Reaching out from a loop on our target is a glutamate that, in the starting model, pairs with two antibody arginines at once, one from each chain. The target is a DUF1805 domain-containing protein from Bacillota, possibly just one domain of it, and the binder is an antibody Fv. All the structures and outcomes we discuss come from calculation, and none from experiment.

Here is the target: MVNIQPIKLRNGYVIGVEVNYPKTKLLSIMAPGVGYIMCGVLNINAMDILHGEREIIAARVTGVKNFSDLLNTEVREVTRKAAEIGIKPGMTGQTALEKMLESGGILNETCKKSG

And here is the starting Fv, numbered sequentially along each chain: VH: QVQLQESGPGLVKPSETLSLTCTVSGGSVSSRYSTWGWIRQPPGKGLEWIGSIYYSGETDYNPSLKSRVTISVDTSKNQFSLKMNSMTAADTAVYYCARRGPLEYPSDPGSSIIVFDYWGQGTLVTVSS VL: QSALTQPPSVSGAPGQRVAISCTGSSANIGIGSYVHWYQQLPRTAPKLLIYGDDQRPSGVPDRFSGSQSGTSASLVITGLQPEDEADYFCQSLPGTGYARVFGTGTKVTVL

That glutamate is target E74, and its partners are VH R100 and VL R100. Around it, target D69 pairs with VH R32, target R76 with VH D60, target R10 with VH D108, and target K88 with VL D53. CDR-H3 also makes backbone hydrogen bonds to target G90 and T92. Each round, a script makes one or two swaps in the best design so far, which we call the parent.

## Round 1: VL P94

We begin in CDR-L3 with VL P94→D. The proline only grazes target R76.

The swap is predicted to be harmless, with no real gain, so the parent stays. The aspartate finds no lasting partner. Elsewhere, VH E58 gains a salt bridge to target R76, while VH Y54 loses its hydrogen bond to that arginine and VL I31 leaves target A83. A nearby opposite charge, it seems, does not guarantee a pairing.

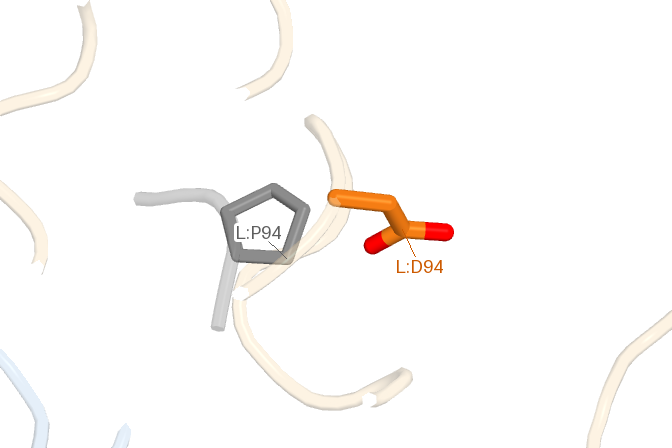
VL P94→D, with no target residue close enough to draw; in these close-ups the old side chain is gray, the new one orange and target residues blue. Throughout, dashed lines are the polar contacts of just the one model drawn; the text follows the consensus of the predictions, so the two can differ.

## Round 2: VH Y33

Next comes VH Y33→H in CDR-H1, where the tyrosine hydrogen-bonds to target S68 and rests against target N72.

The calculation has no clear preference, and we keep the tyrosine. Histidine holds the N72 contact but drops the hydrogen bond. VH S56 picks up target K65, and VH Y54 lets go of target R76. A smaller ring apparently suffices, suggesting that the bond to S68 contributes little.

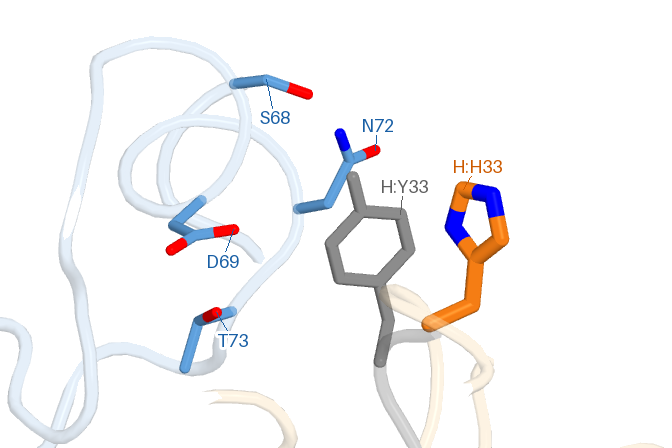
VH Y33→H, shown with target S68, D69, N72 and T73.

## Round 3: VH Y54 and VL D53

Now take VH Y54→H/VL D53→E. The CDR-H2 tyrosine lies against target T73, E74 and R76, hydrogen-bonding to the last two. The CDR-L2 aspartate pairs with target K88.

This is a large predicted loss, and the parent stands. The model cannot place the antibody reliably, so we have no new contacts to read. Histidine may cover too little surface, or the longer glutamate may fit the lysine poorly. We cannot separate the two effects.

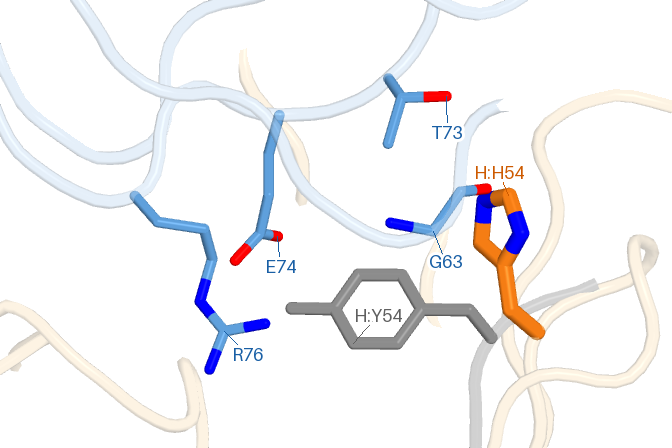
VH Y54→H beside target G63, T73, E74 and R76.

## Round 4: VH S56

Also in CDR-H2, we have VH S56→V. The serine sits against target G63 and hydrogen-bonds to its backbone.

Valine is predicted to impair binding and is set aside. The pose is again uncertain, but chemistry suggests a reason: a branched, nonpolar side chain cannot replace that hydrogen bond and may crowd the target backbone.

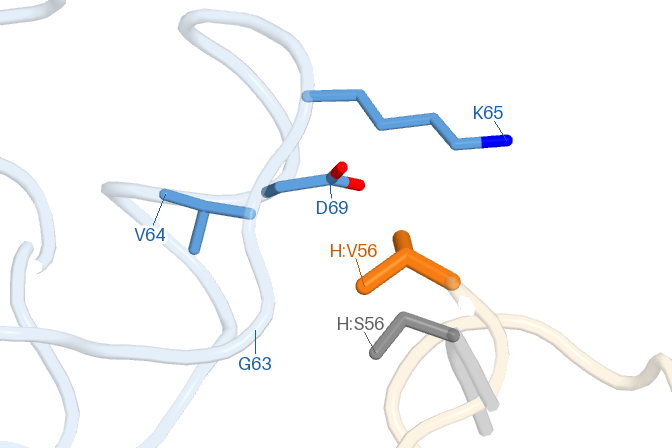
VH S56→V with target G63, V64, K65 and D69.

## Round 5: VH S107

VH S107→D takes us into CDR-H3, to a serine with no persistent target contact.

The calculation favors the swap, and it enters the parent. The aspartate makes no stable contact either, yet VH Y33 gains a hydrogen bond to target D69, and VH E58 a salt bridge to target R76. That bridge also appeared in round 1 without benefit, so the contacts do not readily explain this gain. An effect on loop shape or overall charge is possible.

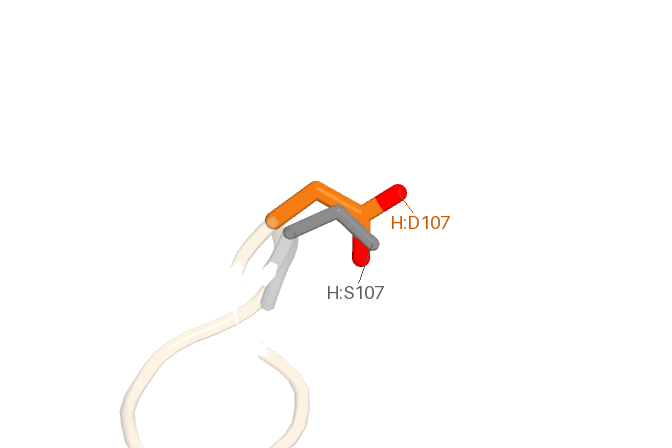
VH S107→D, with no target residue near enough to be drawn.

## Round 6: VH R32 and Y33

Back in CDR-H1, consider VH R32→Y/VH Y33→T. The arginine forms a salt bridge with target D69. The tyrosine now hydrogen-bonds to target S68 and D69 and leans on D69 and N72.

Together they are predicted to destabilize the complex severely, and neither is kept. No trustworthy pose emerges. Removing both a positive charge and a long aromatic reach plausibly leaves this acidic helical patch poorly matched. Histidine was tolerated at VH 33, but that does not tell us whether threonine would be.

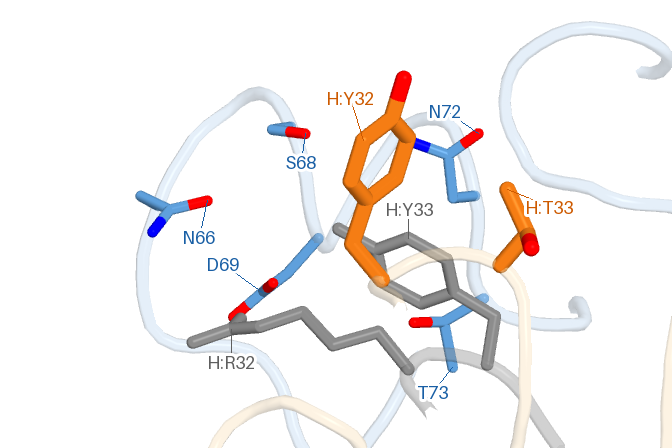
VH R32→Y/VH Y33→T with target N66, S68, D69, N72 and T73.

## Round 7: VL G32 and Y34

In CDR-L1 we try VL G32→A/VL Y34→F. The glycine brushes target A83, K88 and P89, and the tyrosine lies against target K88 and M91.

The pair is predicted to improve binding, and both swaps carry forward. Phenylalanine keeps the ring's contacts, and alanine adds a light touch on target V78. Alongside them, VL I31 reaches target E84 and the VL S33 backbone hydrogen-bonds to target K88. Alanine may steady the loop, while phenylalanine may suit the methionine and the lysine's hydrocarbon stem. The credit belongs to the pair.

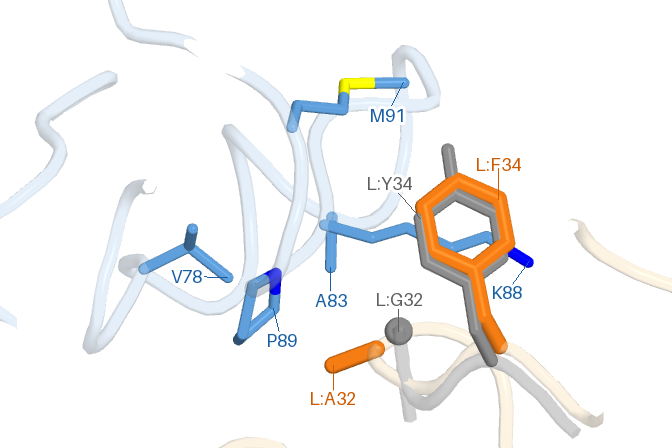
VL G32→A/VL Y34→F among target V78, A83, K88, P89 and M91.

## Round 8: VH G110

VH G110→R changes a CDR-H3 glycine that skims target R10, Q94 and T95.

The calculation disfavors it, so glycine remains. The arginine does make contacts: a salt bridge to target E102, packing against target R10 and E98, and a backbone hydrogen bond to R10. But VH D108 loses its salt bridge to R10, and VH S111 its hydrogen bond. A bulky positive group beside the target's arginine probably disrupts more than it adds.

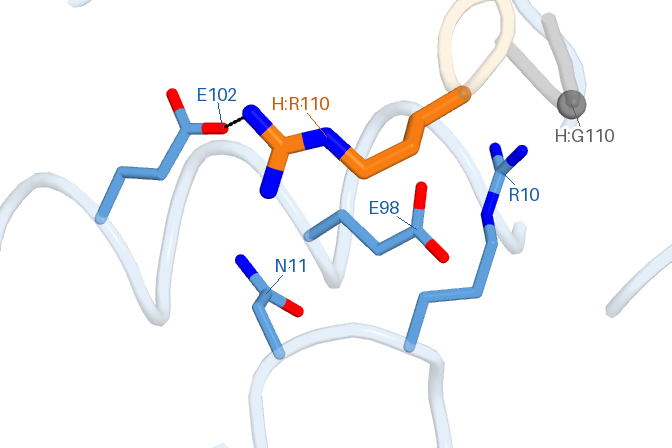
VH G110→R near target R10, N11, E98 and E102.

## Round 9: VH I114

Further along CDR-H3 is VH I114→Y. The isoleucine rests on target E74 and shares a backbone hydrogen bond with target G90.

Here we get a predicted gain, and the tyrosine joins the parent. It preserves both interactions, extends onto target T92 and hydrogen-bonds to the backbone of target N72. Its neighbor, VH I113, settles against target G90 and M91. The longer, polar-tipped ring seems to fill available space while leaving the backbone pairing intact.

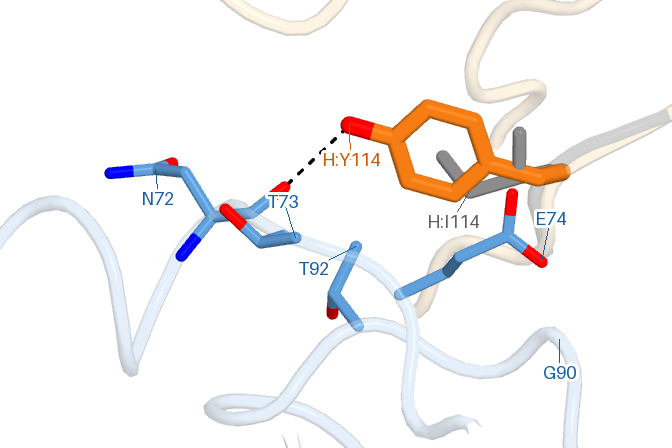
VH I114→Y with target N72, T73, E74, G90 and T92.

## Round 10: VH S111 and VL A32

Now for VH S111→L/VL A32→G. The serine hydrogen-bonds to target R10, and the alanine lightly touches target V78, A83, K88 and P89.

The combination is predicted to be very harmful and is dropped. Leucine lies against target T95 instead of bonding to R10, and VH P109 loses its backbone bond to R10 too. Glycine no longer reaches V78. CDR-H2 also shifts, with VH E58 trading target T62 and R76 for G63. Disturbing R10 is a plausible cause, as in round 8, but the return to glycine may share the blame.

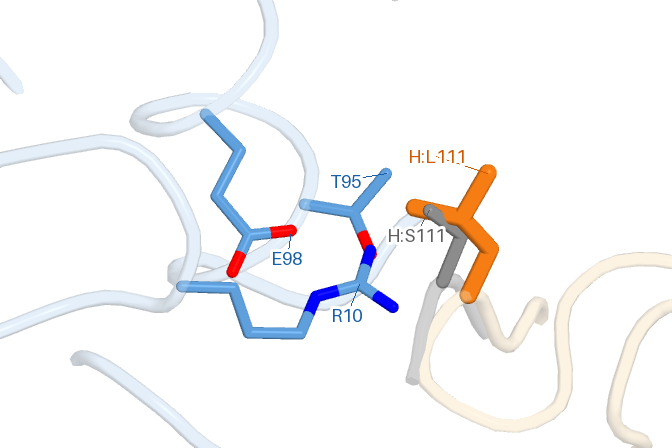
VH S111→L with target R10, T95 and E98.

## Round 11: VL S33

VL S33→D alters the CDR-L1 residue whose backbone hydrogen-bonds to target K88.

Aspartate is predicted to destabilize the complex, so we keep serine. The backbone bond disappears, no salt bridge replaces it, and only glancing contact with target K88 and P89 remains. That lysine already has an acidic partner in VL D53, and a second acid may simply push the loop out of position.

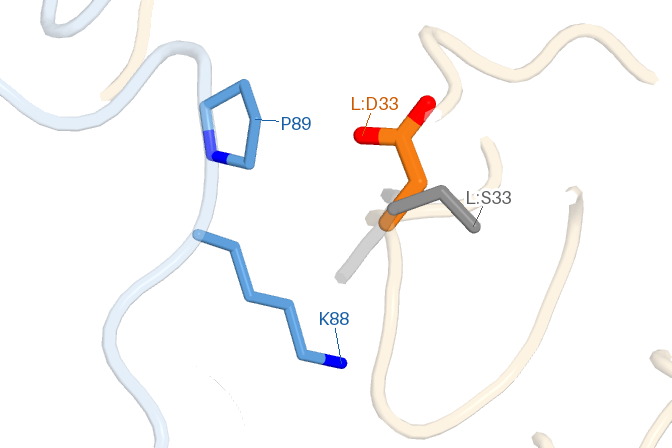
VL S33→D beside target K88 and P89.

## Round 12: VL Y98

We turn to VL Y98→F in CDR-L3. In the current parent, this tyrosine lies against target R76.

The predicted effect is neutral, and the parent is unchanged. Phenylalanine only skims the arginine, which suggests that neither the hydroxyl nor close packing matters much here.

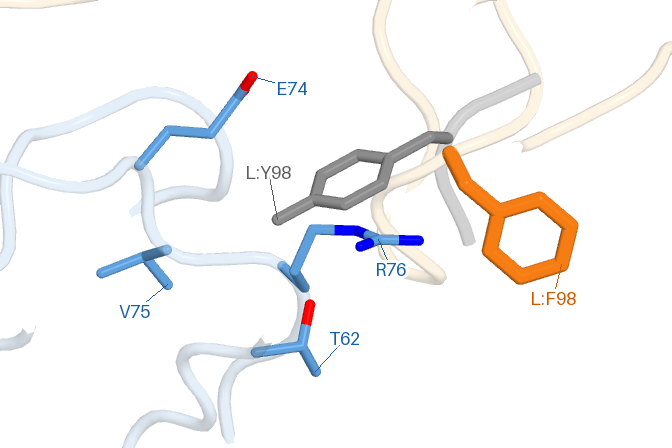
VL Y98→F with target T62, E74, V75 and R76.

## Round 13: VH I113

VH I113→V trims a CDR-H3 side chain that rests on target G90 and M91.

Predicted binding hardly moves, and isoleucine stays. Valine keeps G90 and gives up M91, so that extra reach appears dispensable.

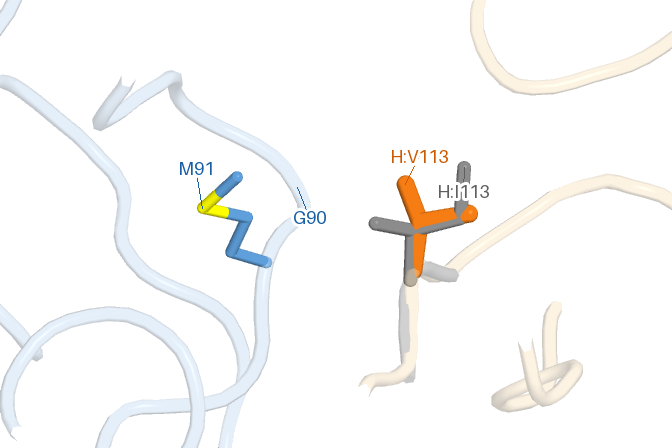
VH I113→V next to target G90 and M91.

## Round 14: VL Y98

With VL Y98→L, we replace the ring lying against target R76 with an aliphatic side chain.

The calculation is indifferent, so we retain the parent. Leucine makes no lasting target contact. Taken with the phenylalanine result, this suggests the position carries little of the interface.

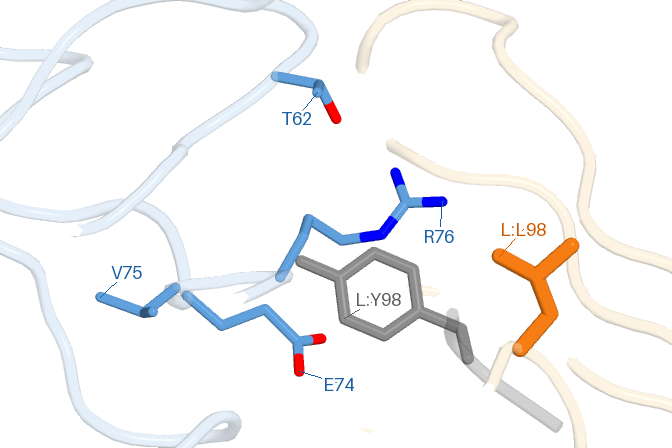
VL Y98→L with target T62, E74, V75 and R76.

## What the target wants

The best design is the round 9 parent, carrying VH S107→D/VH I114→Y/VL G32→A/VL Y34→F. It is predicted to bind far better than the start, and its interface is modelled with confidence.

Here is its sequence: VH: QVQLQESGPGLVKPSETLSLTCTVSGGSVSSRYSTWGWIRQPPGKGLEWIGSIYYSGETDYNPSLKSRVTISVDTSKNQFSLKMNSMTAADTAVYYCARRGPLEYPDDPGSSIYVFDYWGQGTLVTVSS VL: QSALTQPPSVSGAPGQRVAISCTGSSANIGIASFVHWYQQLPRTAPKLLIYGDDQRPSGVPDRFSGSQSGTSASLVITGLQPEDEADYFCQSLPGTGYARVFGTGTKVTVL

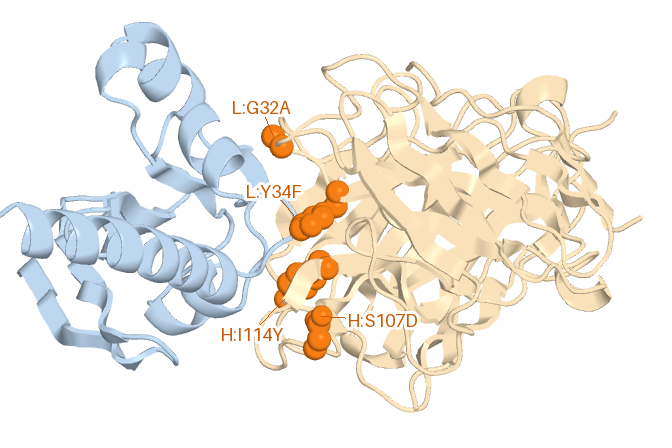
The whole final complex, with the target pale blue, the binder pale orange and side chains that differ from the start as orange spheres.

The predictions favor a binder that matches the target's charges: VH R100 and VL R100 for target E74, VH R32 for target D69, VH E58 and D60 for target R76, VL D53 for target K88, and VH D108 with VH S111 for target R10. These pairings describe the best model, and none was tested by swapping its binder residue alone.

Between the charges, the calculation favors tyrosine at VH 114, reaching target N72, E74 and T92 while CDR-H3 keeps its backbone bonds. It likes VL A32 and F34 together against the target's K88 to M91 loop, aspartate at VH 107, and serine at VH 56 and VL 33. VL 94, VL 98 and VH 113 tolerate the swaps tried, and VH 33 accepts histidine.

The predictions argue against crowding target R10, placing valine against target G63, or adding an acid at VL 33. The paired swaps that remove VH Y54 or VH R32 also call for caution. Above all, they favor new contacts that leave the existing polar network in place.